Client: The target is RNA 2',3'-cyclic phosphodiesterase from Terrilactibacillus: MDSHYFIGIKVPEDVRKELSRRSESLKQHIDYKQWTHSEDFHITLAFLGASDEKTIHTLIDIINKEKIAINPFMIKLEGIGGFGHPEHPRVLYGDIEKNEPLSALKRKIDNSVRSCGFKVESRPYHPHITLTKRWVGPKSGSLNEILQWTEPKPVSWSCNEFMLFRIELNKAPKYNPIEIWPLG

The starting minibinder is: MIKDVFLDEENGVALVELEDGREYPLINLGDISDIESYTTVMPAKDNEGLSEEEKKELAKEALKYLRENQ

Computed backbone of the complex, before any changes:
């Protein structure tokens, strides 16, 4: 069976610590089936899905040759958002401040993956770092109260690289970086 | 029989939860943004109790669920 892959940005230790703190605070009041492992926090740039190794090697070669011309840039993690129902979202995530260099990197990556025959996501890009998925309940307050109690602290970092991840579904952590590209 | 189907686009799976608590991952072998591409039941120990016909029927029911609840 072919492995699944995506291209993304791994976050540094201090950002992982804040995201882990948010997750531990949320767990006191809300329950979900899947919580992101601290080593798996990331921002996704492109979903690739199931791919054979030959196609992946071709994509790597294309990205290497393109020499993506984006300098390192700052990313800011803001508060906590949710996808889905207002009181029991299917996903809770760390929200990422709007960022033109990040959007530019996303567009360049989309061009590379499209040239390899991957279908590019047509929905507007909403960068985020998933904290948890699959609502279970019950919870000890309204969602808004629980988010306030968590007191999410904004944190910024320099994005100096992006990565190709292989997904190892039966492991924790499950996202294995197999190729790393520096910015600059 | 299906209690819920969670579309996990990031991992390329649709997680099918049955009323009795069993879970079956349907993997995406095509366009991950297209729910019609989630047709293959992932090989796992839990899947060993399903015939090939049962796996196909589960995938069809899961797709129906996704269409109705997306």
């Amino acid at each position: 069976m072919d492995s699944h892959y995506f291209i993304g940005i791994k976050v540094p230790e201090d950002v992982r610590k804040e995201l882990s703190r948010r997750s531990e605070s949320l767990k006191q009041h809300i329950d979900y089936k899947q919580w992101t492992h601290s080593e798996d926090f990331h921002i996704t740039l492109a979903f690739l899905g199931a791919s054979d190794e030959k196609t992946i090697h071709t994509l790597i070669d294309i990205i290497n040759k393109e020499k993506i011309a984006i300098n390192p840039f700052m990313i800011k993690l803001e508060g906590i958002g949710g996808f889905g129902h207002p009181e029991h979202p299917r996903v809770l995530y760390g929200d990422i401040e709007k960022n033109e260099p990040l959007s530019a990197l996303k567009r360049k990556i989309d061009n590379s993956v499209r040239s390899c025959g991957f279908k590019v996501e047509s929905r507007p890009y909403h960068p985020h770092i998933t904290l948890t998925k699959r609502w279970v309940g019950p919870k000890s307050g309204s969602l808004n109260e629980i988010l306030q109690w968590t007191e999410p602290k904004p944190v910024s970092w320099s994005c100096n690289e992006f990565m190709l991840f292989r997904i190892e579904l039966n492991k924790a952590p499950k996202y294995n970086p197999i190729e790393i590209w520096p910015l600059g | 029989m299906i209690k819920d189907v969670f579309l996990d686009e990031e991992n390329g799976v649709a997680l099918v939860e049955l009323e009795d608590g069993r879970e079956y991952p349907l993997i995406n072998l095509g366009d991950i943004s297209d729910i019609e591409s989630y047709t293959t039941v992932m090989p796992a120990k839990d899947n060993e109790g399903l015939s090939e016909e049962e796996k196909k029927e589960l995938a069809k029911e899961a797709l129906k669920y996704l269409r109705e609840n997306q």

Consultant: Every structure and binding outcome here is a computed prediction, not a measurement.

Client: In the first trial, does the p.Thr40His variant bind the target less or more avidly than the starting design?

Consultant: More avidly, by prediction, so it becomes the incumbent. Position 40, in the binder's fourth strand, makes no lasting target contact as either threonine or histidine. Binder Val13 newly rests against target Leu169, so the benefit may be indirect, but the local contacts don't explain it.

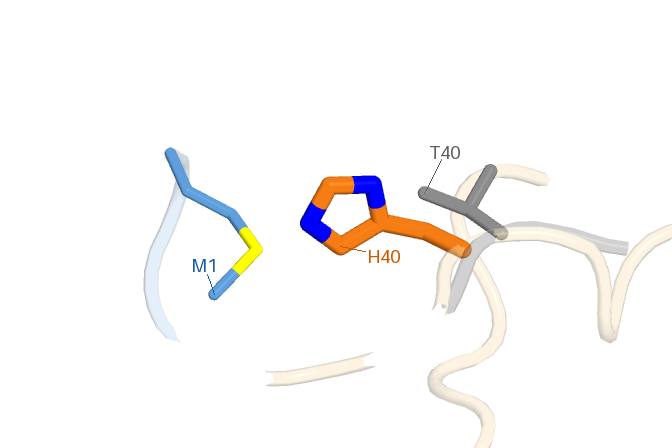
The p.Thr40His site with target Met1, showing the old side chain in gray, the new one in orange and the target in blue. In every panel, a dashed line is a polar contact in that particular model; the discussion ignores those that don't recur across predictions.

Client: Say we engineer p.Glu23Leu into the binder. Gain, loss, or no real change in binding?

Consultant: A large predicted loss. Glu23, in the binder's third strand, forms salt bridges with target Lys33 and Arg134, whereas the leucine variant cannot be placed reliably on the target. A hydrocarbon side chain presumably suits this positive patch poorly. Glu23 stays.

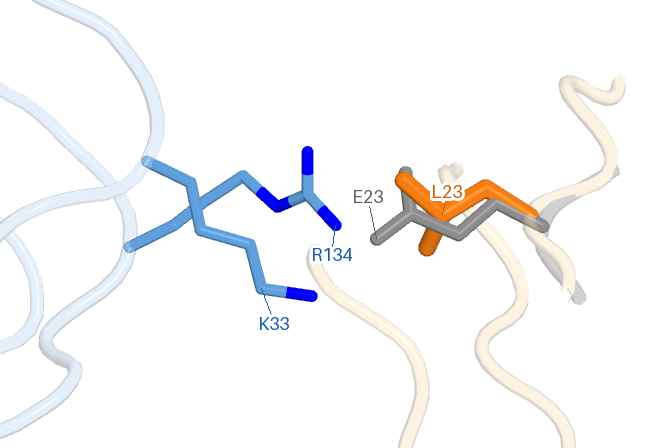
The p.Glu23Leu variant laid onto the earlier design's pose, with target Lys33 and Arg134.

Client: Would p.Leu15Val/p.Leu29Gln be a gain or a loss for binding?

Consultant: A predicted gain, and both mutations carry forward. In the binder's second strand, Val15 lies against target Arg134 just as leucine does. Loop residue Leu29 only grazes target Met1, and Gln29 has no stable partner. A polar residue may suit that loop better, but this trial cannot separate the two changes.

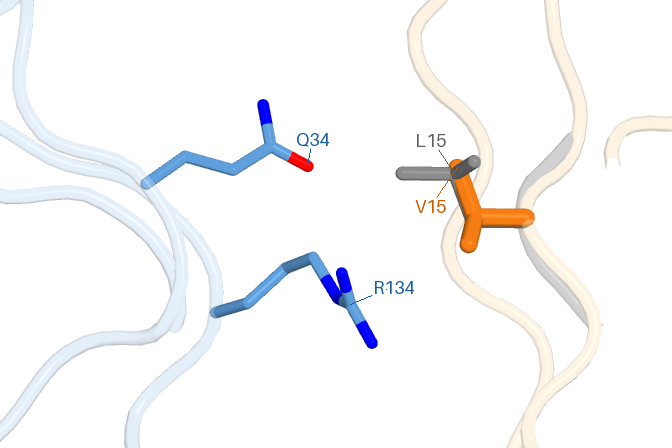
The p.Leu15Val site with target Gln34 and Arg134.

Client: Does p.Asn11Asp/p.Pro25Tyr bind less or more avidly than the incumbent?

Consultant: More avidly in the model, and both are kept. Binder loop residue Asn11 touches target Leu169 and Tyr175 and hydrogen-bonds to the latter. Asp11 keeps the Tyr175 contacts and adds salt bridges to target Lys133 and Lys174. In the third strand, Tyr25 reaches target Leu169 and hydrogen-bonds to Asn170, where proline has no steady contact. Binder Leu7 and Pro43 gain backbone hydrogen bonds, while Glu10 trades a bond to target Thr44 for a bridge to Lys133. Either mutation could be responsible.

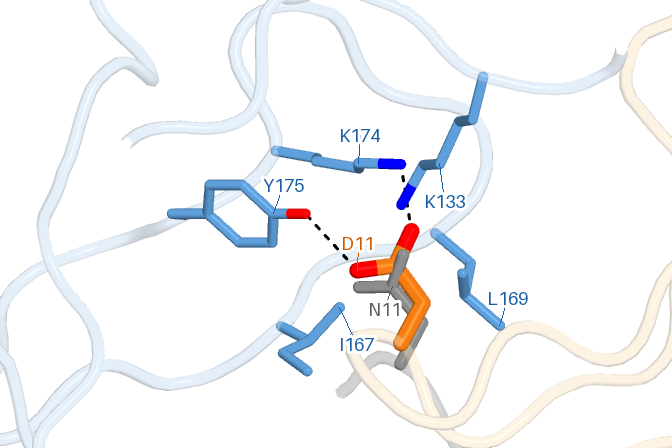
The p.Asn11Asp site with target Lys133, Ile167, Leu169, Lys174 and Tyr175.

Client: Say we introduce p.Asp11Ser. Gain, loss, or no real change?

Consultant: A predicted loss, so Asp11 stays. Serine gives up the bridges to target Lys133 and Lys174 and the contacts with Tyr175, merely brushing His4 and Ile167. As the only mutation here, it shows that the aspartate matters, probably by holding a negative charge near those lysines.

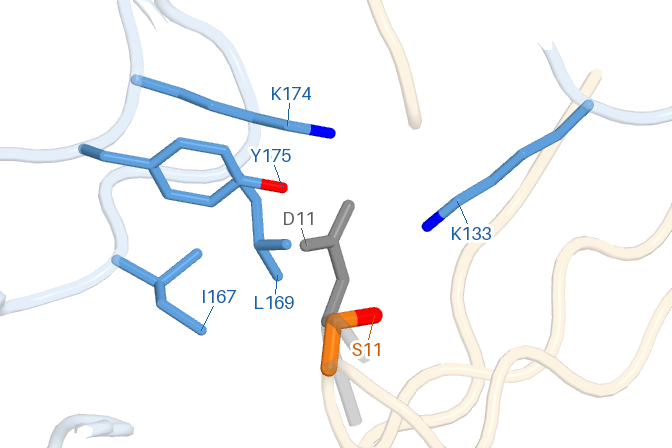
The p.Asp11Ser site with target Lys133, Lys174 and Tyr175.

Client: Would p.Glu10Gly/p.Glu17Asp be a gain or a loss?

Consultant: Neither one, as computed, and the incumbent stands. Binder loop residue Glu10 hydrogen-bonds to target His42, lies against Phe47 and pairs with Lys133; glycine only skims Phe47 and Ile167. In the second strand, shortening Glu17 to aspartate keeps the bridge to target Arg134 but drops Lys33. Binder Gln29 gains contact with target Met1, yet the contacts don't explain why so much is lost so cheaply.

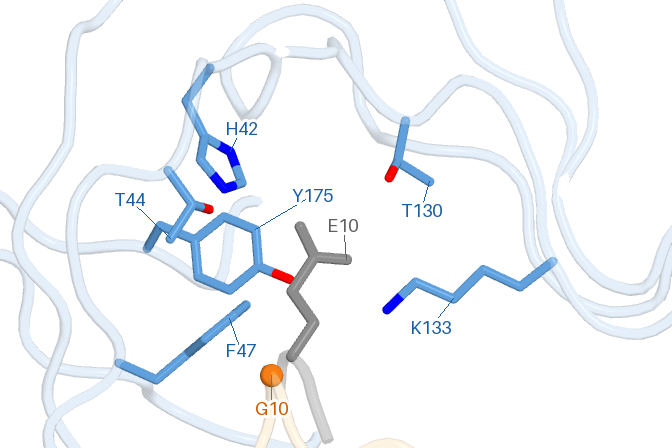
The p.Glu10Gly site with target His42, Phe47 and Lys133.

Client: Does p.Val13Trp/p.Glu17Asp bind less or more avidly than the incumbent?

Consultant: Less avidly, by prediction, so neither is kept. In the second strand, Trp13 adds target Ile167 to valine's contact with Leu169, while Asp17 again loses target Lys33. Backbone hydrogen bonds disappear from binder Leu7 to target Arg90, and from binder Pro43 and Lys45 to target Asn170. Since Asp17 is tolerated in the previous trial, tryptophan's bulk is the likelier cause, though it isn't tested alone.

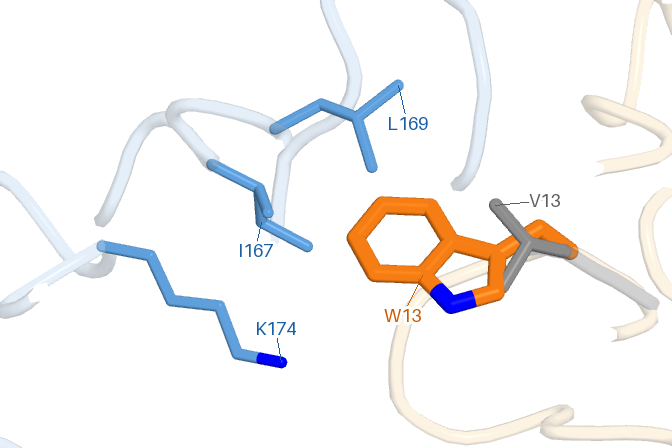
The p.Val13Trp site with target Ile167, Leu169 and Lys174.

Client: Say we engineer in p.Phe6Leu/p.Glu10Arg. Gain, loss, or no real change?

Consultant: A large modelled loss, and both are dropped. Phe6, in the binder's first strand, lies against target Arg90, Lys133 and Arg134; leucine touches Lys33 and Arg134 instead. Arg10 contacts the target's own Phe6, His42 and Phe47 and hydrogen-bonds to His42 and Thr44, but cannot pair with Lys133. Binder Leu7, Asp8 and Glu9 also lose contacts. Removing the ring, reversing the charge near a lysine, or both may be to blame.

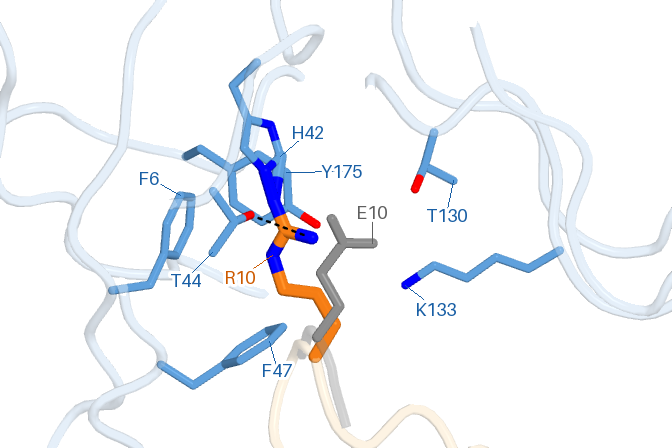
The p.Glu10Arg site with target Phe6, His42, Thr44, Phe47 and Lys133.

Client: Would p.Glu10Gln/p.Lys45Gln be a gain or a loss?

Consultant: Neither one is predicted, so the incumbent remains. Gln10 stays against target Phe47, moves its hydrogen bond from His42 to Thr44 and loses the Lys133 bridge. In another binder loop, Gln45 keeps lysine's backbone bond to target Asn170 and adds further contact with it. The effects may cancel, although the glycine variant also suggests that the charge at position 10 is dispensable.

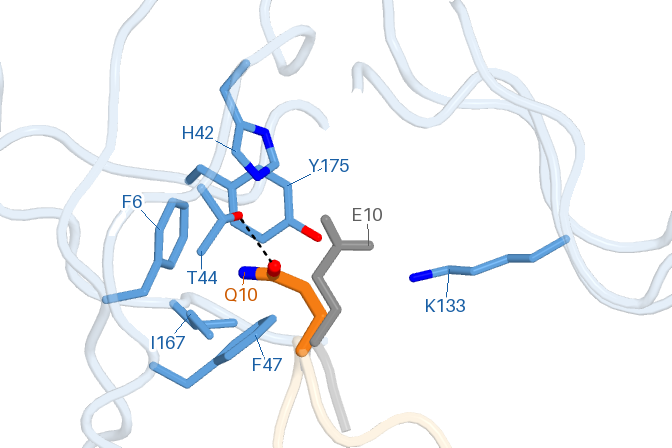
The p.Glu10Gln site with target His42, Thr44, Phe47 and Lys133.

Client: Does p.Asp11Glu/p.Met42Phe bind less or more avidly?

Consultant: Less avidly in the model, so neither carries forward. Glu11 retains aspartate's links to target Lys133, Lys174 and Tyr175 and also touches Ile167. In the fourth strand, Met42 hardly reaches target Asn170, while Phe42 leans on Met1. Binder Asn28 swaps its backbone bond to target His4 for a bond to Ala50. Either larger side chain might nudge the binder out of position.

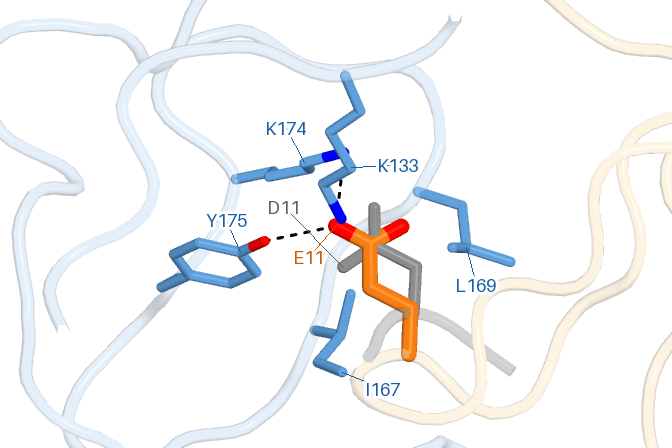
The p.Asp11Glu site with target Lys133, Ile167, Lys174 and Tyr175.

Client: Say we make p.His40Phe. Gain, loss, or no real change?

Consultant: No real change is expected, and His40 stays. In the incumbent, this fourth-strand histidine now rests against target Met1, and phenylalanine does the same. Either ring seems adequate, so histidine's polar atoms appear unnecessary there.

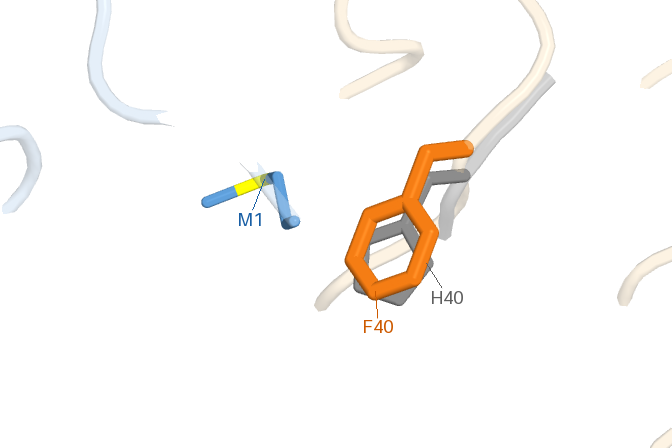
The p.His40Phe site with target Met1.

Client: Would p.Tyr25Trp be a gain or a loss?

Consultant: Neither one, by prediction, so Tyr25 stays. Tryptophan still covers target Leu169 and lies against Asn170 rather than hydrogen-bonding to it. Other contacts shuffle: binder Glu10 gains a bond to target Thr44, while binder Asp11 and Glu23 lose their bridges to target Lys133 and Lys33, respectively. The larger ring seems to fit without net benefit.

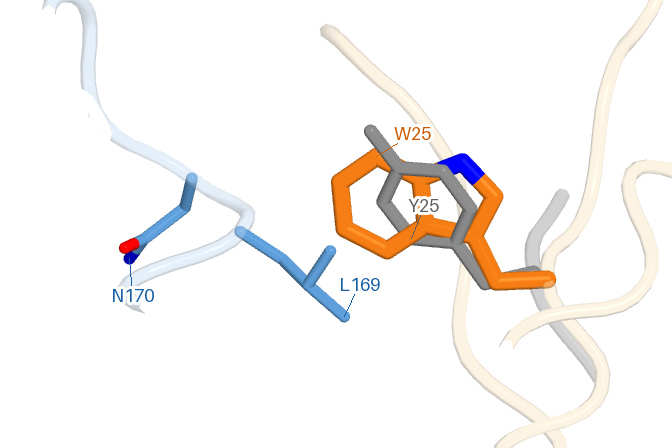
The p.Tyr25Trp site with target Leu169 and Asn170.

Client: Does p.Val15Leu bind less or more avidly than the incumbent?

Consultant: About equally avidly, as computed, and Val15 remains. Both side chains sit against target Arg134, and binder Met42 picks up target Leu169. This reversal hints that Gln29 accounts for the earlier paired gain, although the surrounding design now differs.

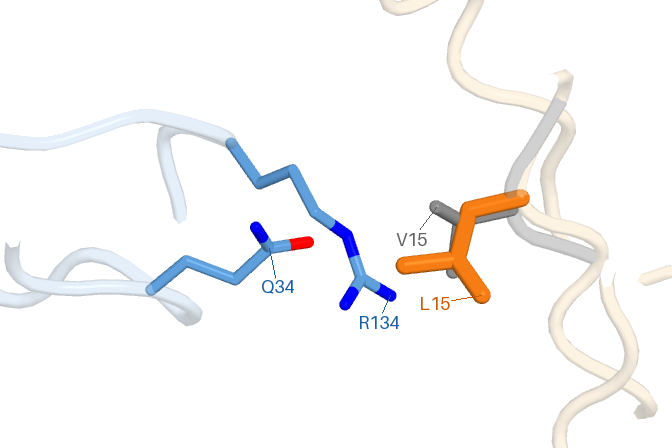
The p.Val15Leu site with target Gln34 and Arg134.

Client: Say we introduce p.Glu17Ala/p.Glu23Pro. Gain, loss, or no real change?

Consultant: A predicted loss, so both glutamates stay. From neighbouring binder strands, each pairs with target Lys33 and Arg134, and neither replacement holds any contact. Binder Asp4 picks up Arg134, but Phe6 and Leu7 lose target Arg90, and Glu9 loses target Arg123. The missing charges are a plausible cause; proline may also disturb the strand, as it cannot donate a backbone hydrogen bond.

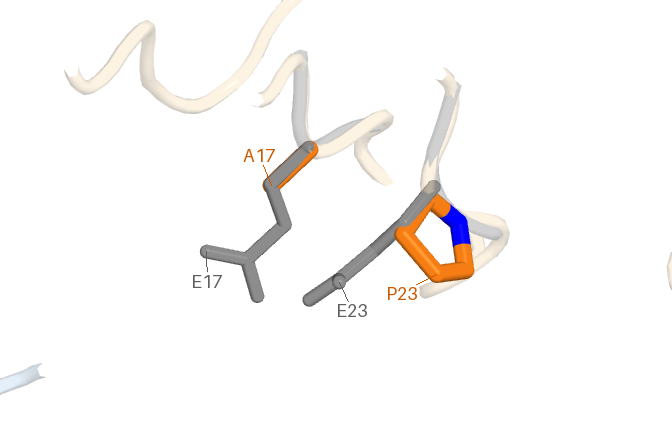
The p.Glu17Ala/p.Glu23Pro sites, with the old binder laid onto the new pose and no target residue close enough to draw.

Client: Would p.Asp31Glu/p.Lys45Leu be a gain or a loss?

Consultant: Neither one in the model, and neither loop mutation is adopted. Glu31 touches and pairs with target Lys119 as aspartate does. Leu45 preserves the bond to target Asn170, which uses the binder's backbone and so probably depends little on the side chain.

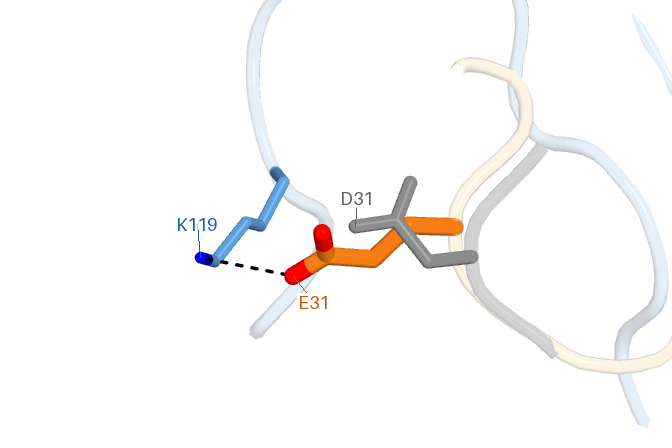
The p.Asp31Glu site with target Lys119.

Client: Does p.Glu23Asp bind less or more avidly?

Consultant: About equally avidly, by prediction, so Glu23 stays. The shorter acid still bridges to target Lys33 and Arg134, though binder Leu7 loses its backbone bond to target Arg90. Set beside the leucine result, this suggests that charge matters more than length here.

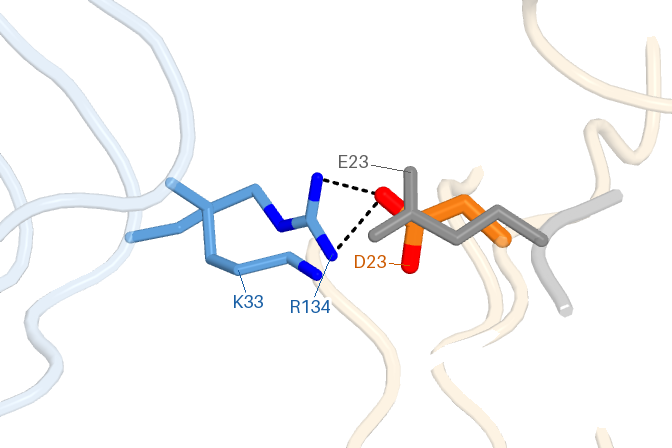
The p.Glu23Asp site with target Lys33 and Arg134.

Client: Say we engineer in p.Val15Ala/p.Glu23Tyr. Gain, loss, or no real change?

Consultant: A computed loss, and the incumbent holds. Ala15 no longer reaches target Arg134, and Tyr23 offers that arginine a hydrogen bond in place of glutamate's salt bridges. Binder Asp4 again pairs with Arg134, while Tyr25 loses its bond to target Asn170. This fits a preference for an acid at position 23, but the smaller residue at 15 may contribute.

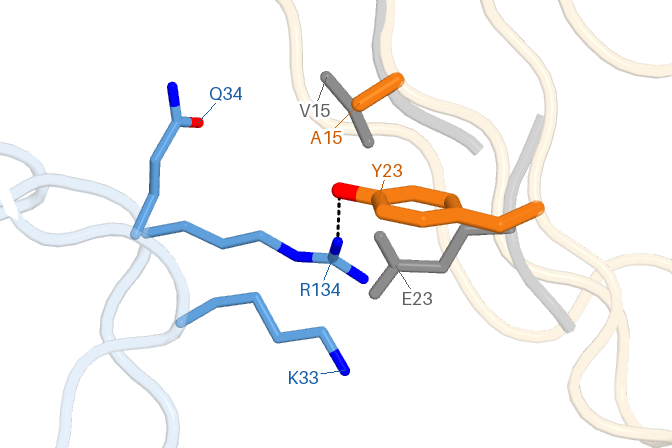
The p.Val15Ala/p.Glu23Tyr sites with target Lys33, Gln34 and Arg134.

Client: Would p.Val13Ala/p.Val16Ile be a gain or a loss?

Consultant: A predicted gain, and both second-strand mutations are kept. Ala13 has only a glancing contact with target Leu169, where valine sits against it, and position 16 has no steady target contact either way. Binder Gly12 gains a backbone bond to target His4, Asp11 gains contact with target Leu169, and Tyr25 shifts its hydrogen bond from target Asn170 to the Leu169 backbone. Alanine may let its neighbours settle closer, or isoleucine may adjust the binder's own packing.

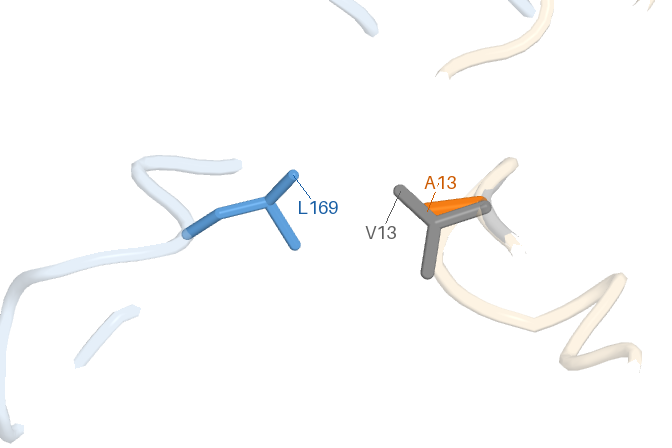
The p.Val13Ala site with target Leu169.

Client: Which design is best overall?

Consultant: The one carrying p.Asn11Asp/p.Val13Ala/p.Leu15Val/p.Val16Ile/p.Pro25Tyr/p.Leu29Gln/p.Thr40His. It is predicted to bind far better than the start, with a confidently modelled interface. Its sequence is: MIKDVFLDEEDGAAVIELEDGREYYLINQGDISDIESYTHVMPAKDNEGLSEEEKKELAKEALKYLRENQ

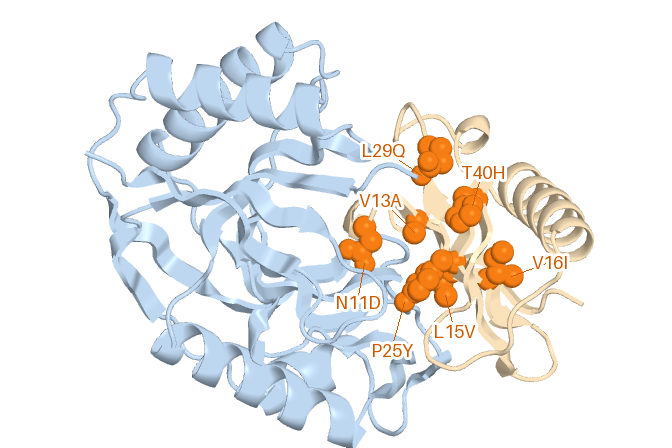
The whole final complex, with the target pale blue, the binder pale orange and side chains that differ from the start as orange spheres.

Client: What does this target want from a binder?

Consultant: The predictions favor acids facing its lysines and arginines. The clearest cases are binder Asp11, beside target Lys133, Lys174 and Tyr175, and either acid at binder position 23, near target Lys33 and Arg134. Binder Asp8, Glu9, Glu17 and Asp31 supply further salt bridges.

They also favor nonpolar surface around those charges: binder Phe6 against target Arg90, Lys133 and Arg134, valine or leucine at 15 against target Arg134, an aromatic at 25 on target Leu169, and a ring at 40 by target Met1. Alanine at 13 with isoleucine at 16 is favored as a pair. Binder position 45 appears permissive, and position 10 accepts neutral residues in the combinations tried.

The clearest things to avoid are losing the acid at binder position 11 or 23. Tryptophan at 13, Leu6 with Arg10, and Glu11 with Phe42 are also disfavored, though only paired mutations show this. Each of those variants gains side-chain contacts while losing backbone hydrogen bonding, so the predictions appear to favor side chains that leave the binder's backbone seated against target His4, Arg90 and Asn170.